Biochemist: The target is a winged helix-turn-helix domain-containing protein from Eubacteriales, possibly just one domain of it, and the binder is a nanobody.

The target sequence is MFGPLILYPERRSAVLNNTPLSLTPTEFDFLTYLVEHQDRAVSRDELLKNLWQYNWQADTRAADDLVKRLRRKLRECKSSVRIETVWGFGFRLEKESVS

The starting nanobody is QVQLVESGGGLVQPGGSLRLSCAASGSISRPYVSGWYRQAPGKQRELVAHIGIFGSTDYADSVKGRFTISRDNAKNTVYLQMNSLKPEDTAVYYCNEERVIVFYPDGTREESPGSWGQGTQVTVSS

The two are predicted to dock like this:
């Protein structure tokens, strides 16, 4: 799948090949954050701080669970967008992962 | 970097028609979600019409059946056809484009930062 991913931050919606992705608001914010910081890995702590405004209510497992759901949704839509785990640290967007 | 250039405003009698145009210019951005807003003196800016990424339209109750929003993607232009105009339609009309981030398969990214036009006056009076 080679169409662009289109993100609408004000509405928290994403479109791939003119088809909306079914993302929750937090899933959208996570994906958008990685896109905005595509040049580096983003730590789990940074993600919790920036995506869960009330840090005291979330733990690091929330980010892992969210990534699992987001990966499934991206895979179901046959998106070329892939999220890489940086073990012991966090996540980043994978660069050109054609196998 | 998107510039919105509005045209088509003016003075018209009640019952008349005007067609507003909003042309987008700039390097790469295209209008994906566009809206027309208006602001009468002493009032807050209000949404008039909106056209979404799939062409769905939405209108304020006060203009339904009289106004039609449309888009020409080849020209990067959004239109507002205003029919059966009334004195209460008198306002400055603004077009707006929503912020968009486009992420391509090769990893490149483009953004439209969103934009507002400068406004065009519509006056409906005898």
């Amino acid at each position: 799948m080679f169409g662009p991913l289109i993100l609408y931050p004000e509405r928290r919606s994403a479109v791939l090949n003119n088809t909306p992705l079914s993302l929750t608001p937090t899933e959208f914010d996570f994906l958008t954050y990685l896109v905005e910081h595509q040049d580096r890995a983003v730590s789990r702590d940074e993600l919790l701080k920036n995506l869960w405004q009330y840090n005291w209510q979330a733990d690091t497992r929330a980010a892992d669970d969210l990534v699992k759901r987001l990966r499934r949704k991206l895979r179901e839509c046959k998106s070329s967008v892939r999220i890489e785990t940086v073990w012991g640290f966090g996540f980043r967007l994978e660069k050109e992962s054609v196998s | 970097q998107v510039q919105l250039v509005e045209s088509g405003g003016g003075l018209v009698q009640p019952g008349g028609s005007l067609r507003l145009s909003c042309a987008a210019s700039g390097s790469i951005s295209r209008p994906y979600v566009s809206g027309w807003y208006r602001q009468a003196p002493g009032k807050q800016r209000e949404l008039v019409a909106h056209i979404g990424i799939f062409g769905s339209t939405d209108y304020a109750d006060s203009v339904k059946g009289r106004f039609t929003i449309s888009r020409d993607n080849a020209k990067n232009t959004v239109y507002l056809q205003m029919n059966s105009l009334k004195p209460e339609d008198t306002a400055v009309y603004y077009c707006n484009e929503e912020r968009v981030i486009v992420f391509y398969p090769d990893g490149t990214r483009e953004e439209s930062p969103g934009s507002w036009g400068q406004g065009t006056q519509v006056t409906v009076s005898s």

Where is the site?

Structural biologist: It covers the target's N-terminal strand, L5 to Y8, and neighbouring loops and helices, including E10, R11, V35 and E36. Numbering runs sequentially along each chain, not by an antibody scheme. All structures and effects on binding here are computed, not measured. Each mutant is compared with the baseline, the best design so far.

Biochemist: Start with V102→I and E111→P in CDR3. V102 rests on target P4, while E111 has no steady partner. What is the net effect?

Structural biologist: No net effect is predicted. I102 also reaches target I6 and P111 stays unengaged, but contacts disappear elsewhere, including nanobody R99's salt bridge to target E36. Gains and losses may cancel.

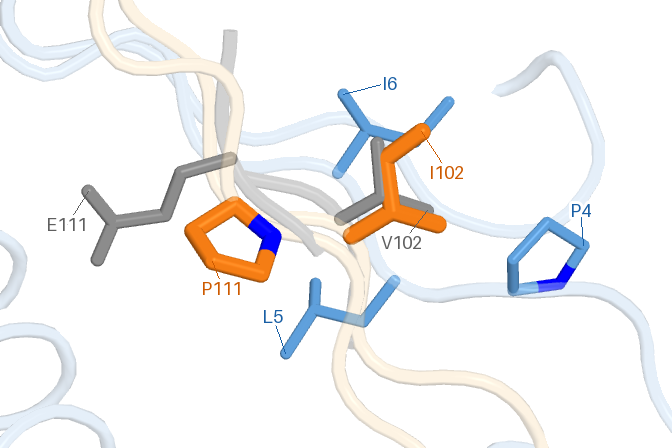
V102→I and E111→P, with target P4, L5 and I6; old side chains are gray, new ones orange and target residues blue. Dashes in these pictures mark polar contacts in a single prediction; some don't hold up in repeat predictions, and the text doesn't count them.

Biochemist: In CDR3, E98 forms a salt bridge with target R11, close to the like-charged E10, and P105 lies against target F2 and G3. How would you characterise E98→Q with P105→W?

Structural biologist: Severely impaired predicted binding. No reliable pose emerges. Losing the charge or replacing a compact proline with a bulky ring could each be responsible.

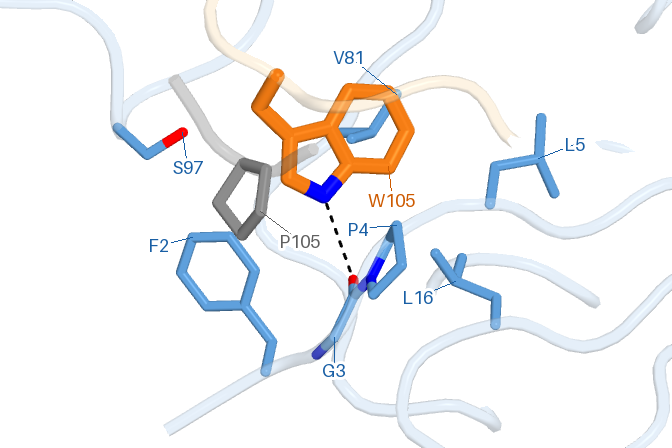
P105→W, with target F2, G3 and P4.

Biochemist: CDR3's R99 touches target P9 and pairs with E36. I101 contacts both, plus target L7, to which it bonds backbone to backbone. Do R99→G and I101→V help or harm?

Structural biologist: Neither, really, by prediction. G99 only grazes the target, V101 keeps its L7 contacts, and nanobody P31 gains a backbone hydrogen bond to target Y8. The E36 salt bridge appears dispensable.

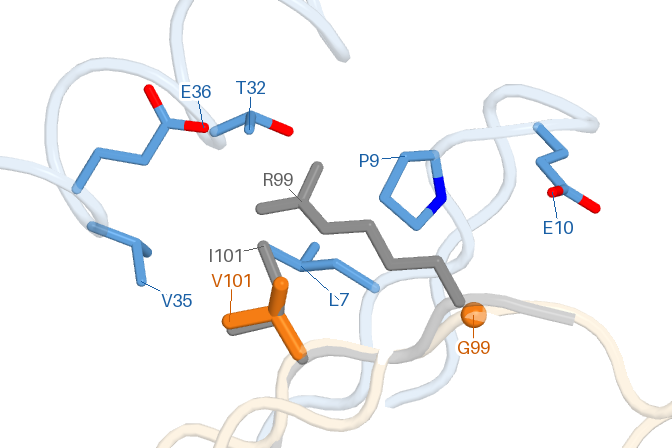
I101→V and R99→G, with target L7, P9 and E36.

Biochemist: Take Y32→H, at a CDR1 position without steady contact, with I101→T, removing that isoleucine against target L7, P9 and E36. What is the net result?

Structural biologist: A net loss in predicted binding. H32 remains unengaged, T101 keeps only the backbone bond, and nanobody R99 loses its contacts. Threonine resembles valine in shape, so its hydroxyl may suit this largely nonpolar patch poorly, though the histidine could contribute.

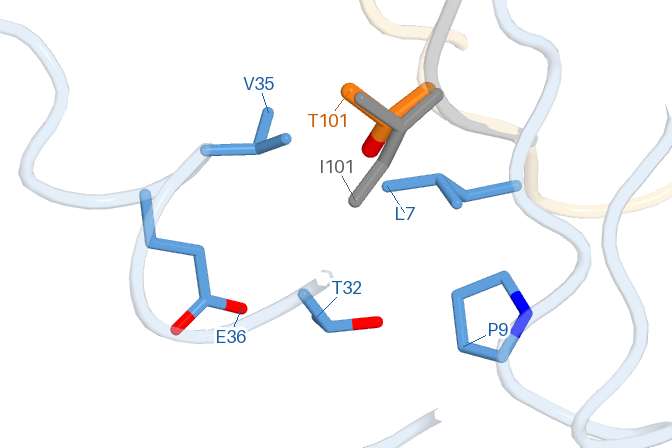
I101→T, with target L7, P9 and V35.

Biochemist: CDR1's R30 has no steady partner. CDR3's R109 hydrogen-bonds to the backbone of target V35 and lies against E36. What is the outcome of R30→V with R109→L?

Structural biologist: Improved predicted binding, so this becomes the baseline. V30 packs against target I6, while L109 just brushes V35. The new hydrophobic contact plausibly helps, but the substitutions can't be credited separately.

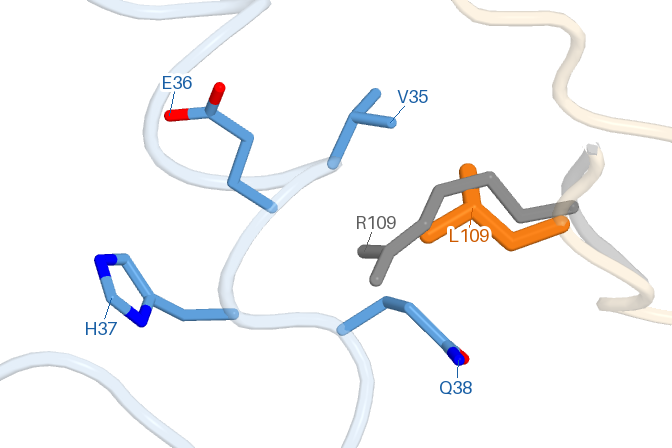
R109→L, with target V35, E36 and Q38.

Biochemist: CDR3's F103 bonds backbone to backbone with target L5 and nestles among V35, Q38, V81 and L93. Does F103→V help or harm?

Structural biologist: Neither, in the prediction. V103 retains the backbone bond and the V35 contact. Nanobody L109 now leans on target V35 and Q38, perhaps compensating for the missing ring.

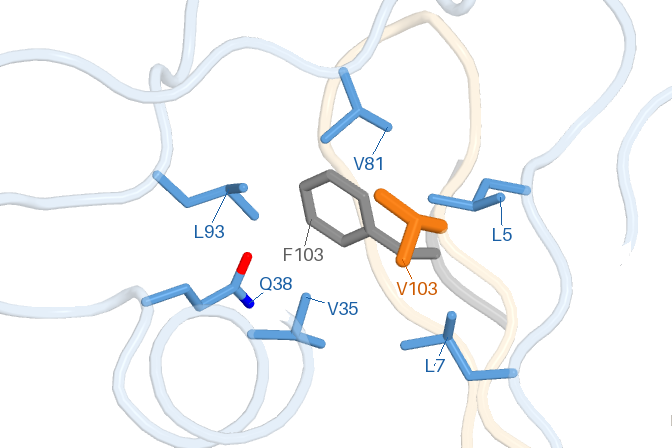
F103→V, with target L5, V35, V81 and L93.

Biochemist: What is the net effect of I101→N alone, again replacing the side chain against target L7, P9 and E36?

Structural biologist: A large predicted loss, with no dependable pose. This time the position is isolated. Burying an amide without hydrogen-bond partners is costly, and a preference for hydrocarbon would fit the valine and threonine mutants too.

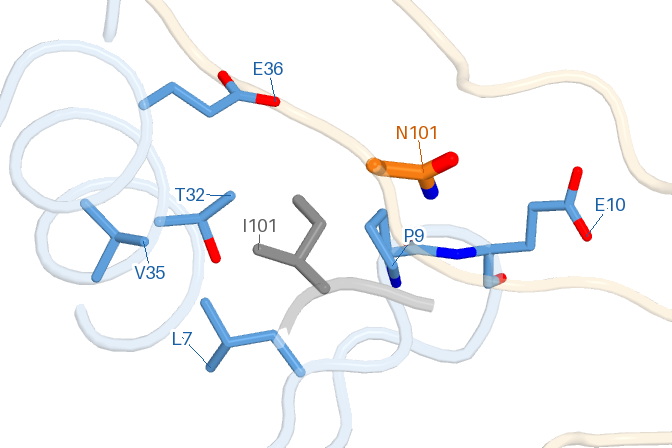
I101→N laid onto the earlier design's pose, with target L7, P9 and V35.

Biochemist: G114, late in CDR3, makes no lasting contact. Characterise G114→T.

Structural biologist: Binding is predicted to improve, and the baseline takes on T114. It hydrogen-bonds to target E10, probably because threonine offers the carboxylate a donor that glycine lacks.

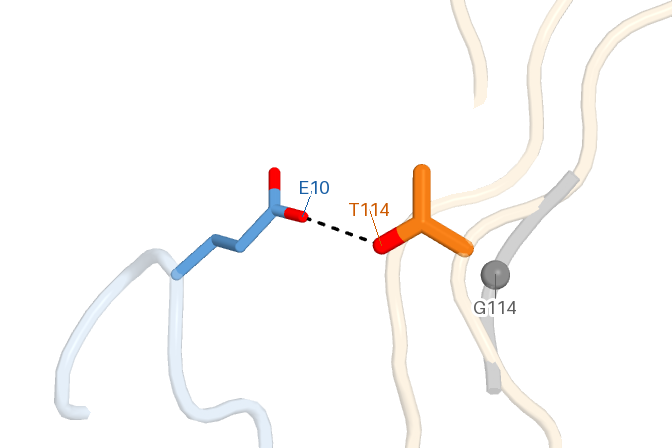
G114→T, with target E10.

Biochemist: In CDR2, I53 touches target Y8 and V15, and F54 touches V15, N18 and P20. Are I53→M and F54→Y helpful or harmful?

Structural biologist: Neither, as modelled. M53 keeps only Y8, and Y54 only P20. The lost contacts seem to contribute little.

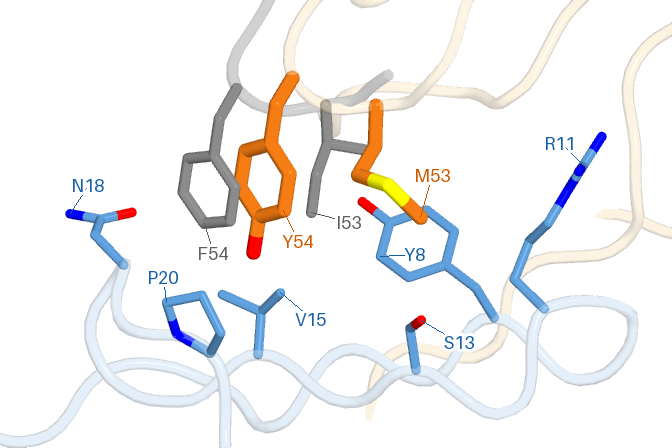
F54→Y and I53→M, with target Y8, V15, N18 and P20.

Biochemist: Next are Y32→Q and F103→L. Y32 skims target Y8, and F103 has its L5 backbone bond and its pocket around V35. What is the net effect?

Structural biologist: None is predicted. Q32 still skims Y8, and L103 holds the backbone bond and V35. As with valine, a smaller hydrophobic residue seems sufficient.

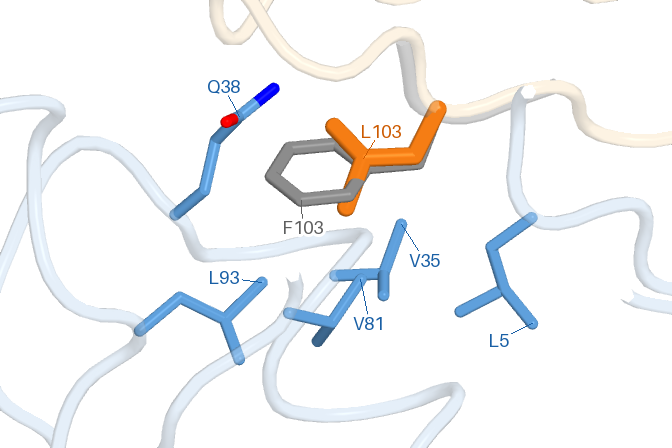
F103→L, with target L5, V35, V81 and L93.

Biochemist: Now F54→Y, at the ring against target V15, N18 and P20, comes with G107→M in CDR3, where glycine's backbone hydrogen-bonds to target Q38. How does binding fare?

Structural biologist: It improves in the prediction, and both enter the baseline. Y54 touches only P20, while M107 stretches across target L93, E94 and K95. Nanobody F103 adds packing with target L5, although T114 loses its bond to target E10. Methionine's added surface is the likelier cause, since Y54 brought no gain alongside M53, but it isn't isolated.

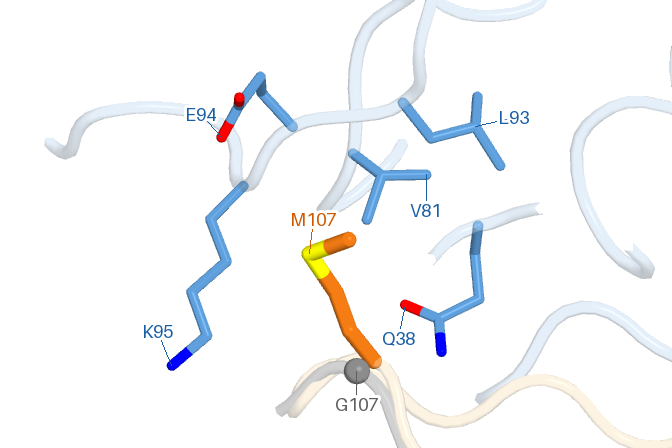
G107→M, with target Q38, L93, E94 and K95.

Biochemist: CDR1's P31 makes a backbone hydrogen bond to target Y8, and E98 contacts target E10 and pairs with R11. Do P31→W and E98→N help or harm?

Structural biologist: They harm predicted binding greatly. W31 keeps its bond and adds target P4 and I6, and N98 hydrogen-bonds to E10. However, the salt bridge is gone, nanobody V33 and H50 stop packing against R11, and V30 leaves I6. Disengaging R11 may outweigh the additions.

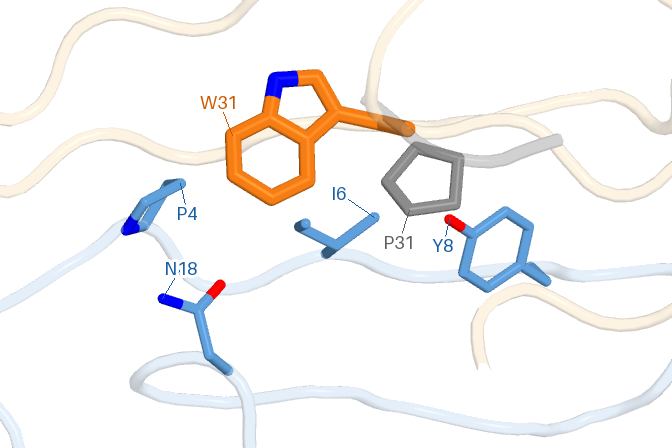
P31→W, with target P4, I6 and Y8.

Biochemist: What is the net effect of P31→F with M107→Y, replacing the proline bonded to target Y8 and the methionine along L93 to K95?

Structural biologist: A large net loss is predicted. F31 hardly reaches Y8, though nanobody Y32 gains contacts nearby. Y107 hydrogen-bonds to target Q38, R82 and E94 and still packs against L93. Those contacts don't explain the drop; perhaps CDR1 needs proline's rigidity.

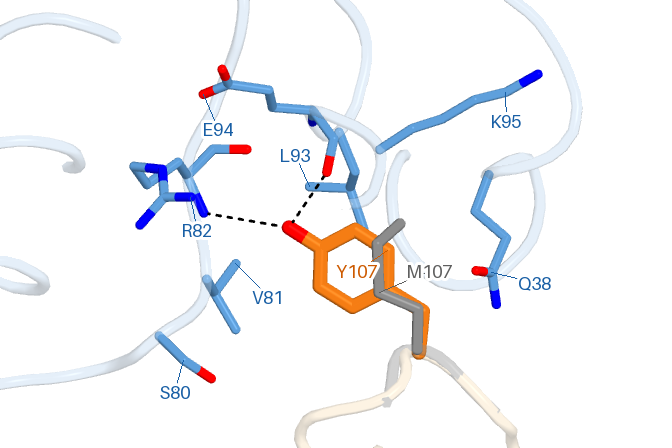
M107→Y, with target Q38, R82, L93 and E94.

Biochemist: Characterise E98→H with P105→L, changing the partner of target R11 and the proline against F2 and G3.

Structural biologist: Strongly impaired predicted binding, and the pose shifts. H98 only grazes target E10, and L105 only Q38 and K95. Nanobody H50 loses target R11, and Y54 loses P20. Two separate anchors may have gone together.

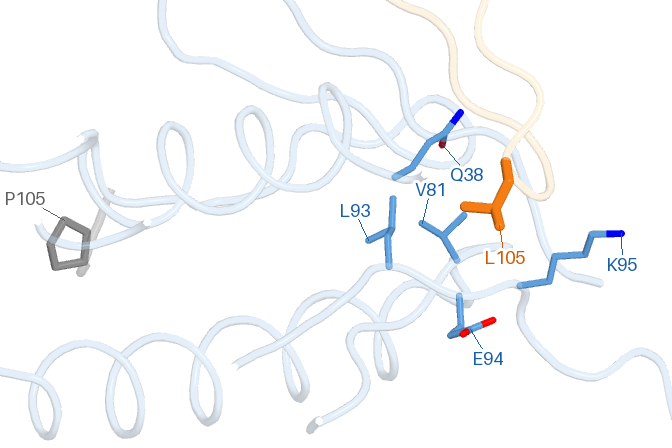
P105→L, with the old binder laid onto the new pose and target Q38, L93 and K95.

Biochemist: R99 meets target P9 and E36, and V102 sits on P4. Does R99→L with V102→F help or harm?

Structural biologist: It does major predicted harm, leaving no trustworthy pose. Because glycine was tolerated at 99, I suspect phenylalanine crowds the paired strands, although leucine isn't cleared.

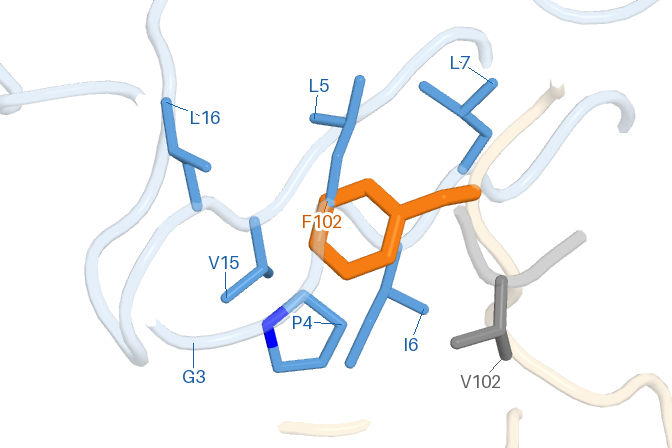
V102→F laid onto the earlier design's pose, with target P4, L5 and I6.

Biochemist: What is the net result of P31→F with P105→W, replacing the prolines at target Y8 and at F2 and G3?

Structural biologist: A steep predicted loss. Both rings make only glancing contact. Nanobody Y32 takes up the Y8 bond, while V33 leaves target R11. The prolines may shape their loops, but their effects remain entangled.

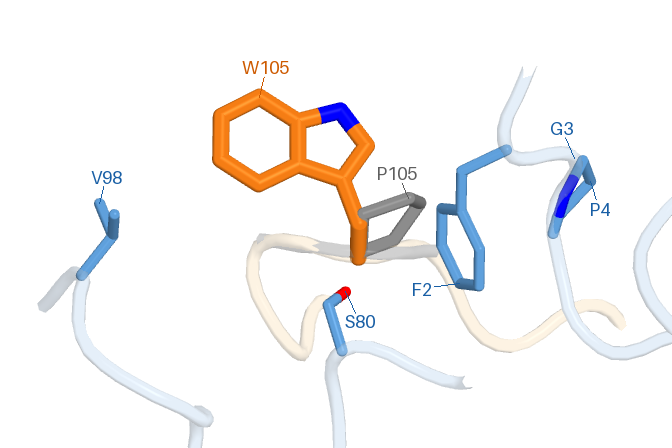
P105→W, with target F2, G3, P4 and S80.

Biochemist: CDR2's H50 packs against and hydrogen-bonds to target R11, and CDR3's V100 touches target Y8. How would you describe H50→Y with V100→I?

Structural biologist: Unchanged predicted binding. Y50 lies against R11 without the hydrogen bond, I100 keeps Y8, and nanobody T114 regains its bond to target E10. These similar side chains apparently do much the same job.

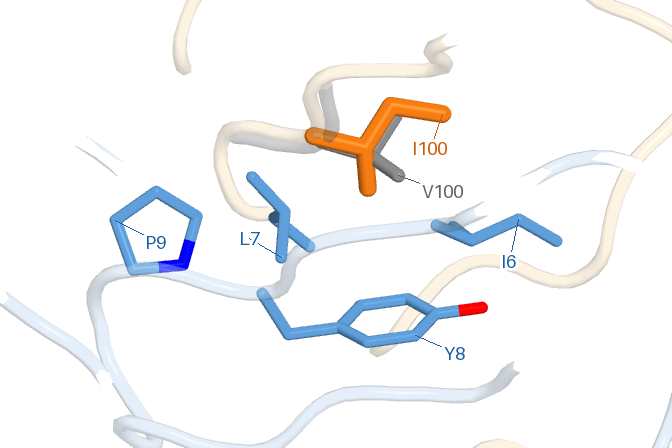
V100→I, with target I6, L7 and Y8.

Biochemist: And H50→Q with R99→A, replacing that histidine at target R11 and the arginine at P9 and E36? Help or harm?

Structural biologist: Neither is predicted. Q50 preserves the hydrogen bond, A99 still touches P9, and nanobody T114 again bonds to target E10. Once more, the E36 salt bridge looks optional.

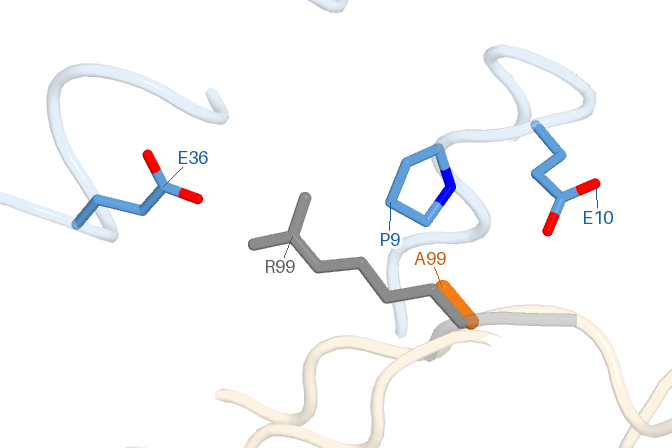
R99→A, with target P9, E10 and E36.

Biochemist: Which design is best overall?

Structural biologist: The baseline carrying R30→V, F54→Y, G107→M, R109→L and G114→T. Its modelled interface is confident, and its predicted binding is far better than the starting design's.

Its sequence is QVQLVESGGGLVQPGGSLRLSCAASGSISVPYVSGWYRQAPGKQRELVAHIGIYGSTDYADSVKGRFTISRDNAKNTVYLQMNSLKPEDTAVYYCNEERVIVFYPDMTLEESPTSWGQGTQVTVSS

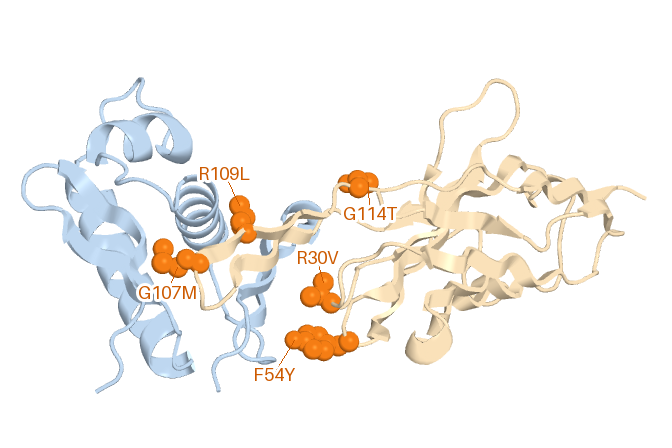
The whole final complex, with the target pale blue, the nanobody pale orange and side chains that differ from the start as orange spheres.

Biochemist: So what does this target want from a binder?

Structural biologist: The predictions favor a CDR3 that pairs with the target's strand, through backbone bonds from nanobody 101 and 103 to target L7 and L5. Position 101 wants isoleucine or valine, 100 and 102 accept either, and 103 takes phenylalanine, leucine or valine.

Around that core, they favor valine at 30 against target I6 and methionine at 107 along target L93 to K95, though each arrived with another substitution. Threonine at 114 is favored on its own, even if its bond to target E10 comes and goes. Nanobody positions 50, 53, 54 and 99 allow some variety.

They also favor keeping nanobody E98 opposite target R11, and the prolines at 31 and 105. Every mutant changing these fares far worse, although always with a second substitution. Avoid polar side chains at 101, and be wary of large aromatics at 31, 102 and 105, since extra contacts need not mean better predicted binding.